# Minibinder edits against a Chloroflexota nucleotidyltransferase domain protein

The target is a polymerase beta nucleotidyltransferase domain-containing protein from Chloroflexota. Its site is a mostly helical stretch near the end of the sequence shown, met chiefly by the second and third helices of a 76-residue minibinder.

Target sequence: MSSRLFAASEVVIADVKRELADYLSGRPEIVFAILYGSAAEGRPFHDVDVAVYVDESQWVGQDRYAYIFMLADALAQCIPYPVDVRLIKDAPLPFRYNISRGQPIFARDPAALADFLSRTSLSSIEDDMRAVLDCLQLG

Starting binder: NSEEMEKKFRKLIKQFEILMKILKKKGLSPKALDALSKIFFRIVASFRKFKSPEQRLEYIKLAIKFIEAIRKYLSQ

The predicted pose of the binder on its target:
Amino acid sequence: MSSRLFAASEVVIADVKRELADYLSGRPEIVFAILYGSAAEGRPFHDVDVAVYVDESQWVGQDRYAYIFMLADALAQCIPYPVDVRLIKDAPLPFRYNISRGQPIFARDPAALADFLSRTSLSSIEDDMRAVLDCLQLG
Amino acid sequence: NSEEMEKKFRKLIKQFEILMKILKKKGLSPKALDALSKIFFRIVASFRKFKSPEQRLEYIKLAIKFIEAIRKYLSQ
Repeated sequence: MSSRLFAASEVVIADVKRELADYLSGRPEIVFAILYGSAAEGRPFHDVDVAVYVDESQWVGQDRYAYIFMLADALAQCIPYPVDVRLIKDAPLPFRYNISRGQPIFARDPAALADFLSRTSLSSIEDDMRAVLDCLQLG
Repeated sequence: NSEEMEKKFRKLIKQFEILMKILKKKGLSPKALDALSKIFFRIVASFRKFKSPEQRLEYIKLAIKFIEAIRKYLSQ
């Protein structure tokens, strides 16, 4: 892994998204992908964080960790930066919220992406709403 | 139907505005009023952002839930 801190510019991030989308569009199991983390926020970054939503009906007997490693390695060959990959289905809500604030890279199924963003937003608002309402009841 | 959902949501906005005035008159702090407003504005923004009828209905339900919780607080 690189110890370097890379600058995030609009041009750099646009190029990263394009190169990753080109590769990801060729993998039929990938339903959509999101760039998140420091790079997506326009901040200096050590690696490019990519979240993928996978149609698991298209893999049989495949090891999740082996898949993640293979995909991260493949994506790291598409751009001049280290890549970290996460499966969206394995992510807890706080992490899914962070992913949902990112930049979409690719969507084979735009409706599935929209559904993920909306359900994650809904859950996050419900949690914050409960916290605020609880303060009213106690205070 | 999209027009019917829009009308329903606009009615919820008016109801929320009325509740905020009541809460202010009852002495809720500016910070508490702001926190409630931020929650409702997030619901409004999401209703405007997401276009599928199923998604929009979920935000209508959430707005109703929020408004009813505030009414419950006021009835105590």

All structures here are predicted, and binding outcomes are inferred from them rather than measured. Residues numbered up to 76 are the binder's, and higher numbers are the target's. Each variant is built on and compared with the reference, the best design so far.

## R42→E, F50→K, A69→F

In the starting binder, R42 forms a salt bridge with D128, hydrogen-bonds to S124 and touches I125. Loop residue F50 rests against L117 and S118, and A69 against L133. The variant is predicted to bind far more loosely than the reference. It has no reliable pose, though repulsion between E42 and D128 is one plausible cause.

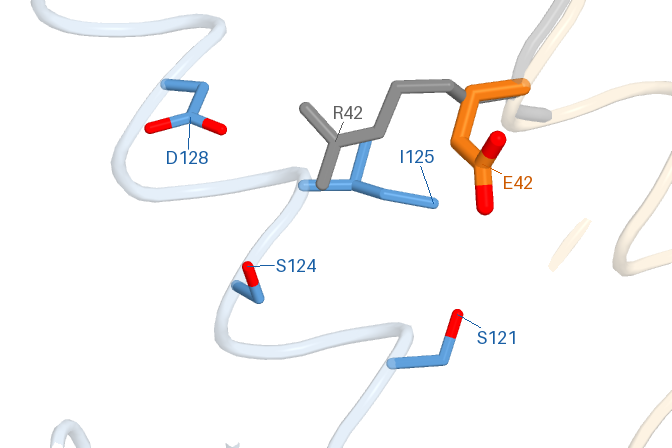
R42→E overlaid on the earlier pose, with the old side chain gray, the new one orange, and target S121, S124, I125 and D128 blue. Throughout, dashed lines are the polar contacts of just the one model drawn; only those that persist from model to model count as bonds in the text.

## A32→K, E58→N

A32 in helix 2 has no steady target contact, while E58 in helix 3 touches L122. Predicted binding improves, and both edits carry forward into a new reference. K32 grazes C135 and G139, and N58 stays against L122. These small contact changes do not explain the gain.

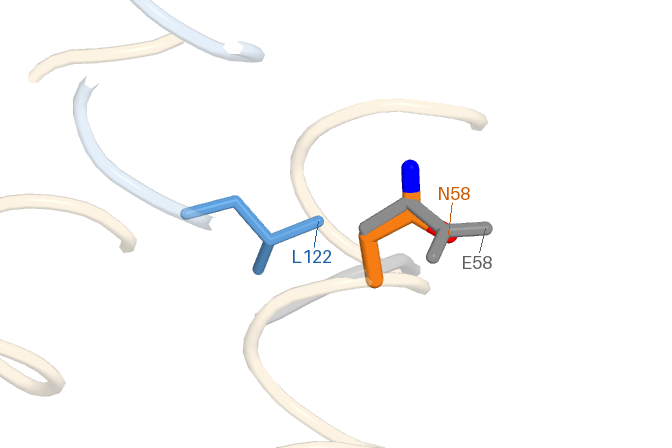
E58→N beside target L122.

## S46→H, F50→H, N58→W

S46 in helix 2 hydrogen-bonds to S121, F50 covers L117 and S118, and N58 meets L122. Judged against the reference, these edits diminish predicted binding. W58 spreads over S118, R119 and L122, but H46 trades the hydrogen bond for contact with I125, and H50 only skims S118. The losses may outweigh the tryptophan's added surface.

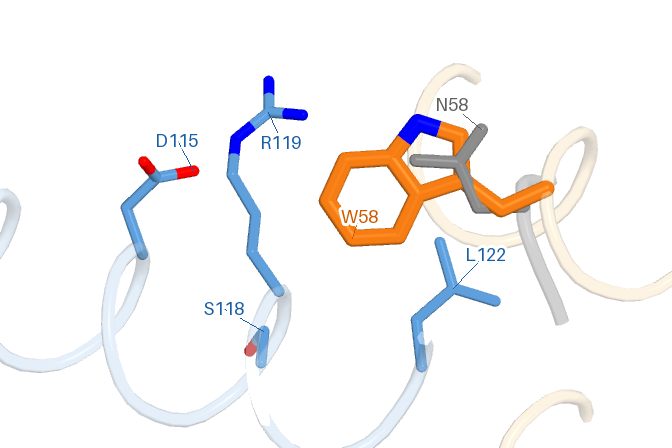
N58→W with target D115, S118, R119 and L122.

## S46→E, Q55→I, Y59→F

S46 bonds to S121, and Q55 in helix 3 touches S118. Y59 lies against L122 and hydrogen-bonds to S121 and the backbone of S118 and L122. The modelled binding is tighter, so this variant becomes the reference.

E46 keeps the S121 bond and adds packing there. I55 meets A114 and S118, F59 meets S118 and L122, and F50 now reaches A114. Nonpolar packing seems to suit this end of the site despite the loss of tyrosine's bonds, although no single edit can take the credit.

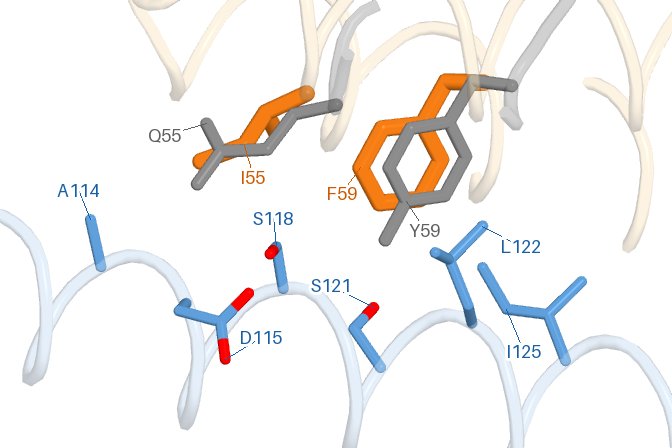
Y59→F and Q55→I with target A114, D115, S118, S121, L122 and I125.

## F40→M, Y73→F

F40 makes no lasting target contact, and Y73, late in helix 3, leans on L136. Binding is expected to stay about the same, and the reference is kept. M40 also stays off the target and F73 retains L136, suggesting that the tyrosine hydroxyl adds little.

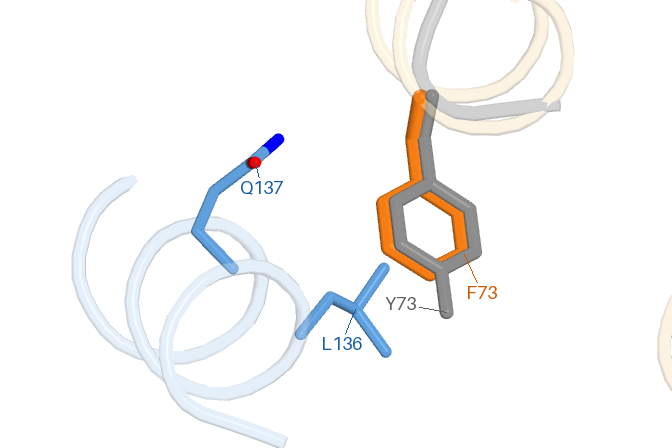
Y73→F beside target L136 and Q137.

## E46→R, L62→Q, I70→V

E46 bonds to S121, L62 in helix 3 sits among L122, I125 and M129, and I70 brushes L133. Relative to the reference, computed binding weakens. R46 touches S121 without bonding, and V70 still brushes L133. Q62 keeps leucine's neighbors and bonds to the backbone of L122. Burying an amide among nonpolar groups may be costly, as may losing the S121 bond.

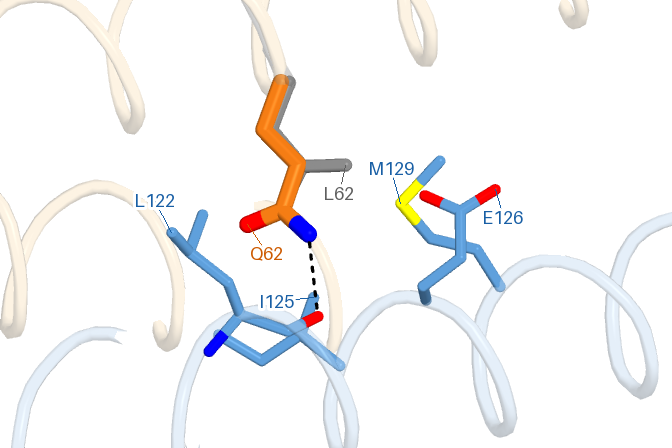
L62→Q among target L122, I125, E126 and M129.

## I39→W, F66→M

I39 in helix 2 contacts D128, M129 and V132, while F66 in helix 3 contacts M129 and L133. The prediction is a much looser binder. W39 loses M129, M66 loses L133, and K65 also leaves M129. The altered shapes probably disrupt the fit around this hydrophobic center.

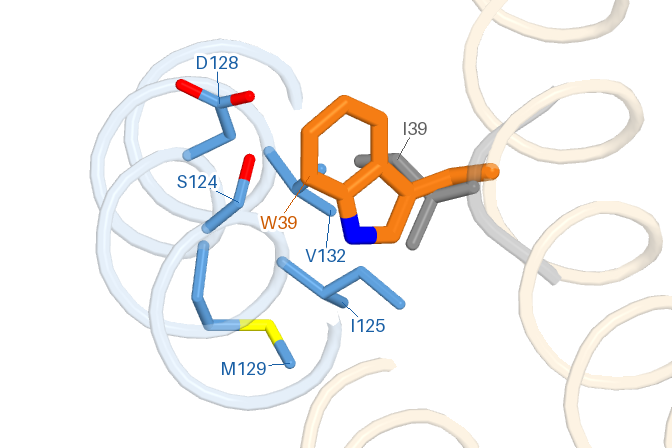
I39→W with target S124, I125, D128, M129 and V132.

## R42→V, E46→Y

In the current reference, R42 lies against I125 and E46 bonds to S121. Predicted binding deteriorates sharply. V42 and Y46 touch the same partners, but the hydrogen bond disappears and F59 loses S118. Packing alone may be a poor substitute for this charged pair.

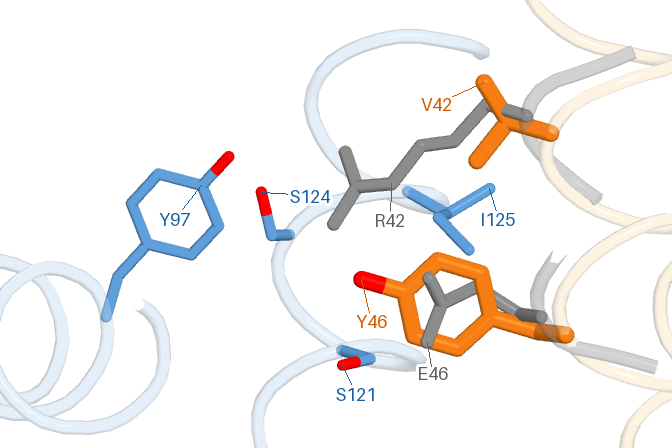
R42→V and E46→Y with target Y97, S121, S124 and I125.

## R42→M, E46→F, N58→R

R42, E46 and N58 meet I125, S121 and L122, respectively. Compared with the reference, the edits greatly reduce modelled binding. M42 keeps I125, and F46 touches S121 and I125 without a hydrogen bond. R58 gains a salt bridge to D115 and a bond to S118, but approaches the positive R119. Any benefit appears swamped by that repulsion or by the changes at 42 and 46.

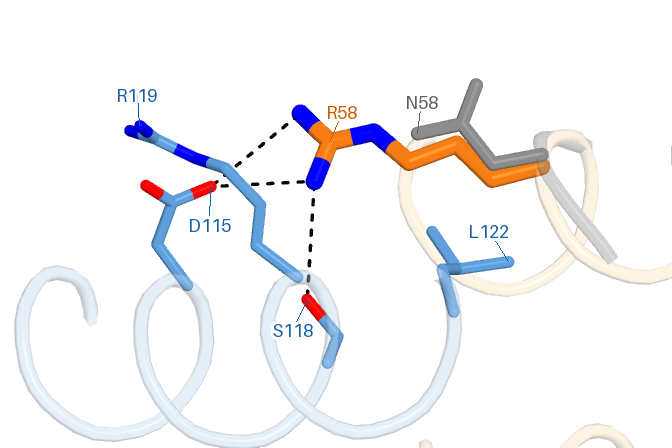
N58→R with target D115, S118, R119 and L122.

## A35→G, I39→V, K65→R

A35 touches V132, I39 spans D128, M129 and V132, and K65 lies on M129 near the like-charged R130. The variant is predicted to be on par with the reference and is not adopted. G35 nearly loses V132, V39 keeps isoleucine's partners, and R65 adds a salt bridge to E126. The effects may be small or may cancel.

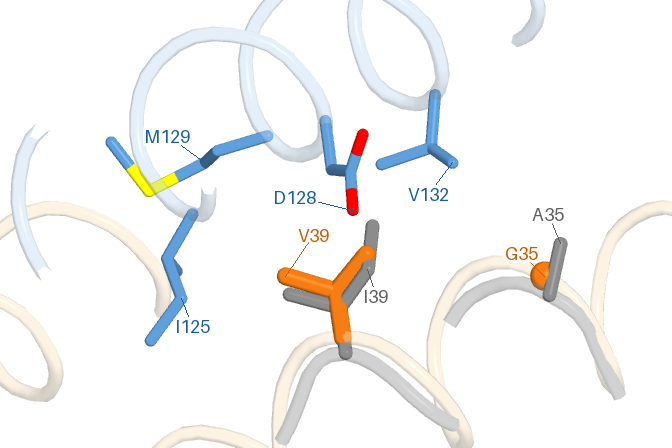
I39→V and A35→G with target I125, D128, M129 and V132.

## L36→F, Y73→H

L36 in helix 2 covers V132 and L136, and Y73 also meets L136. Computed binding holds roughly steady, leaving the reference in place. Both new rings preserve those contacts and H73 bonds to the backbone of L136, while A35 loses V132. This end of the site seems to accept several large side chains.

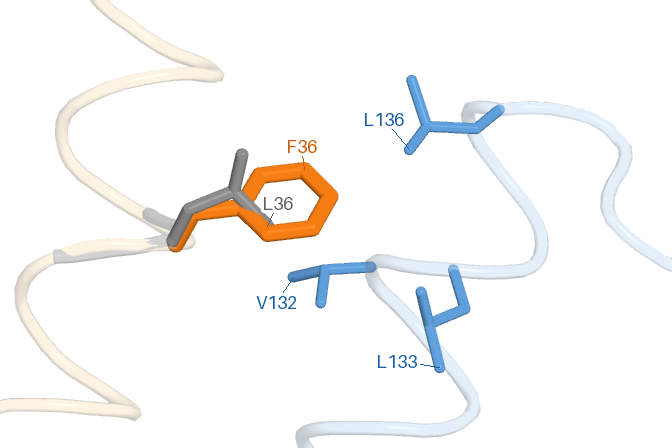
L36→F with target V132, L133 and L136.

## L28→V, K61→R, Y73→F

Loop residue L28 and Y73 both touch L136, whereas K61 has no regular target partner. Against the reference, the edits bring no clear change in predicted binding and are not kept. V28 retains L136, F73 touches L136 and Q137, and R61 remains unengaged. Keeping L136 covered probably suffices.

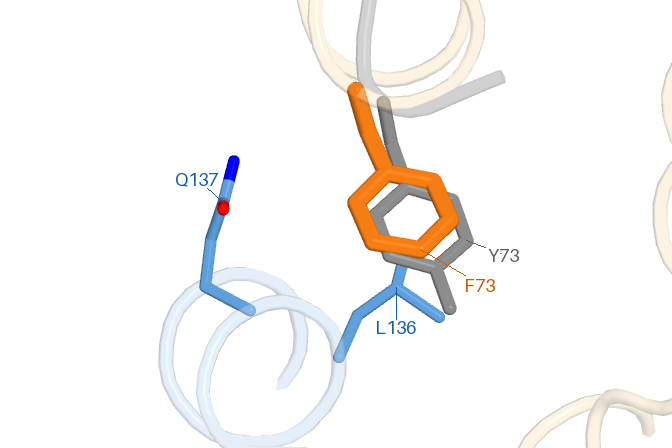
Y73→F with target L136 and Q137.

## L28→A, E46→D

L28 contacts L136, and E46 bonds to S121. Expected binding is comparable to that of the reference, which stays. A28 lets go of L136, while D46 preserves the hydrogen bond. The loop contact looks dispensable, and a shorter acid appears adequate at 46.

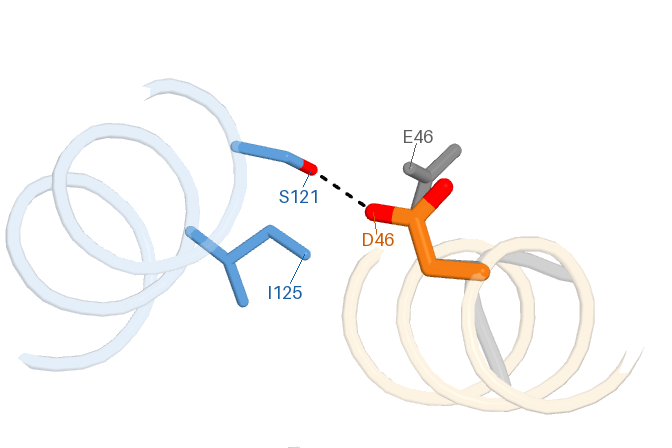
E46→D with target S121 and I125.

## K32→H, L36→G, F59→R

K32 bonds to the backbone of G139, L36 covers V132 and L136, and F59 rests on S118 and L122. Modelled binding falls steeply. H32 touches C135, G36 scarcely reaches V132, and R59 hydrogen-bonds to S118 but leaves L122. Losing hydrophobic packing at both ends of the site is the likely cost.

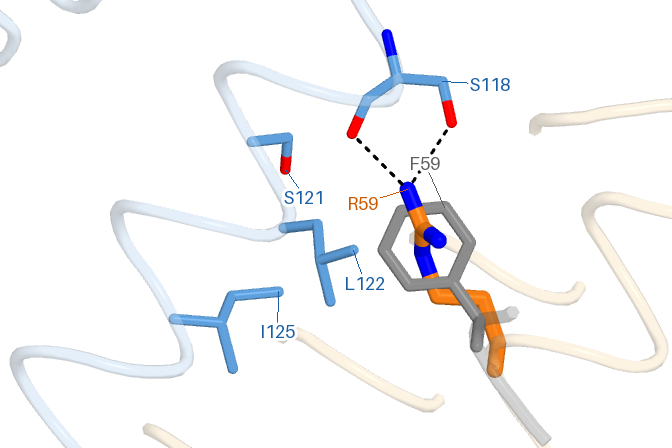
F59→R with target S118, S121, L122 and I125.

## A35→F, I55→Q

A35 meets V132, and I55 meets A114 and S118. Judged against the reference, the pair lowers predicted affinity. F35 still touches V132 and Q55 keeps S118, but neither Q55 nor F50 reaches A114. This fits a benefit from covering A114, although the bulk at 35 could also matter.

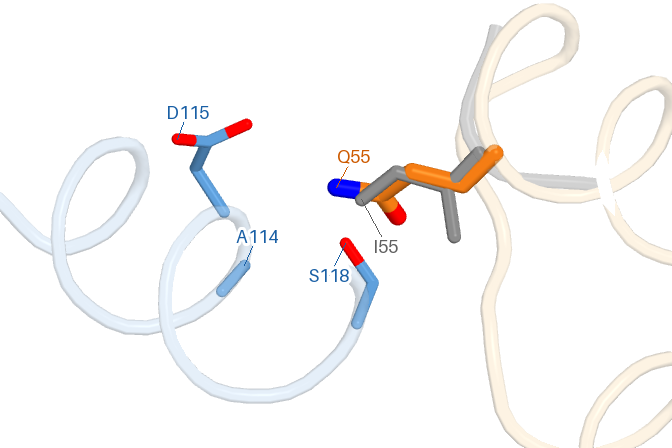
I55→Q with target A114, D115 and S118.

## R42→N, F59→D, A69→L

R42 touches I125, F59 touches S118 and L122, and A69 touches L133. The variant is computed to bind much more weakly. No dependable pose emerges, so its contacts cannot be read. Placing a carboxylate where a ring covers L122 is a plausible liability.

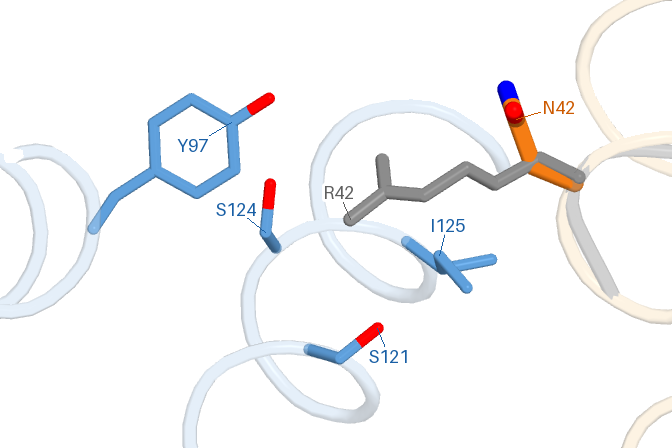
R42→N overlaid on the earlier pose, with target Y97, S121, S124 and I125.

## I39→E, L62→K

I39 lies against D128, M129 and V132, and L62 against L122, I125 and M129. Predicted binding deteriorates severely, and the binder cannot be placed with confidence. In the reference arrangement, both charges would probably be buried against a largely nonpolar surface, with E39 also near the acidic D128.

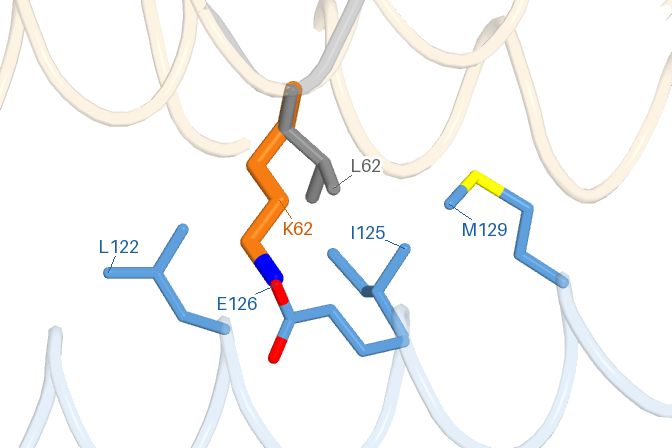
L62→K overlaid on the earlier pose, with target L122, I125, E126 and M129.

## R42→L, E46→K, N58→Q

R42 contacts I125, E46 bonds to S121, and N58 contacts L122. Relative to the reference, expected binding is greatly diminished. Each new residue keeps its neighbor, but the S121 bond is gone, I55 loses A114 and F59 loses S118. Replacing the charged pair may again unsettle nearby packing.

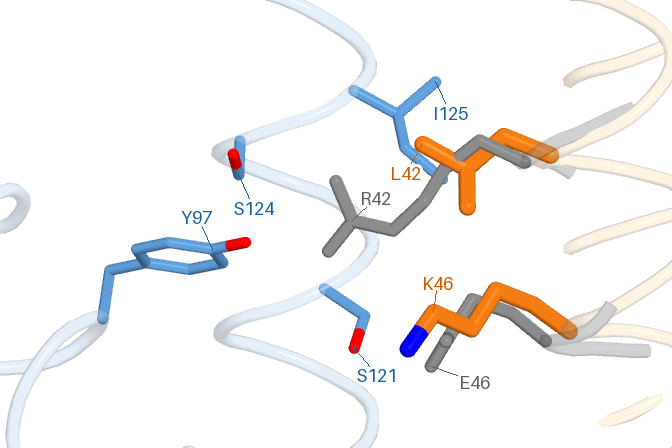
R42→L and E46→K with target Y97, S121, S124 and I125.

## The resulting design

The best design carries A32→K, S46→E, Q55→I, E58→N and Y59→F. It is predicted to bind far better than the starting binder, with a confidently modelled interface.

Final binder: NSEEMEKKFRKLIKQFEILMKILKKKGLSPKKLDALSKIFFRIVAEFRKFKSPEIRLNFIKLAIKFIEAIRKYLSQ

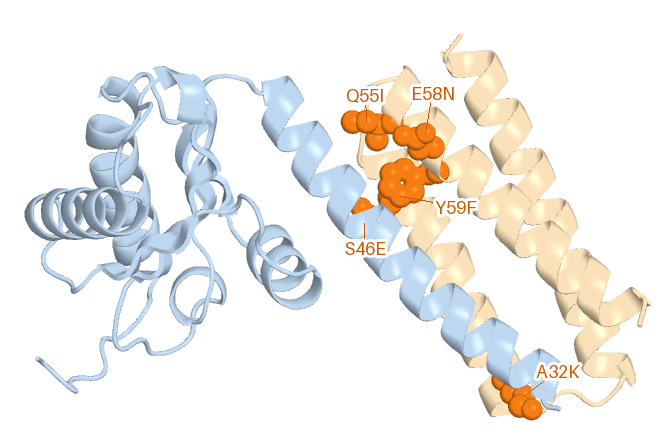
The final complex, with the target pale blue, the binder pale orange and side chains that differ from the start as orange spheres.

## What the target wants from a binder

The predictions favor a continuous nonpolar face along target L122, I125, M129, V132, L133 and L136, supplied mainly by binder L36, I39, I43, F59, L62 and F66. F50 and I55 extend it over A114 and S118. Leucine or phenylalanine suits 36, isoleucine or valine suits 39, and positions 28 and 73 tolerate some variety.

At 46, the predictions favor a hydrogen-bond partner for S121, with glutamate and aspartate faring similarly. Every variant with an aromatic or basic residue there has weaker predicted binding. So does every variant lacking R42, although that residue's contacts do not fully explain why.

Because the edits come in groups, these preferences remain inferences. The predictions argue against charges at 39, 59 and 62, against tryptophan at 39 combined with methionine at 66, and against giving up hydrophobic packing for an extra hydrogen bond.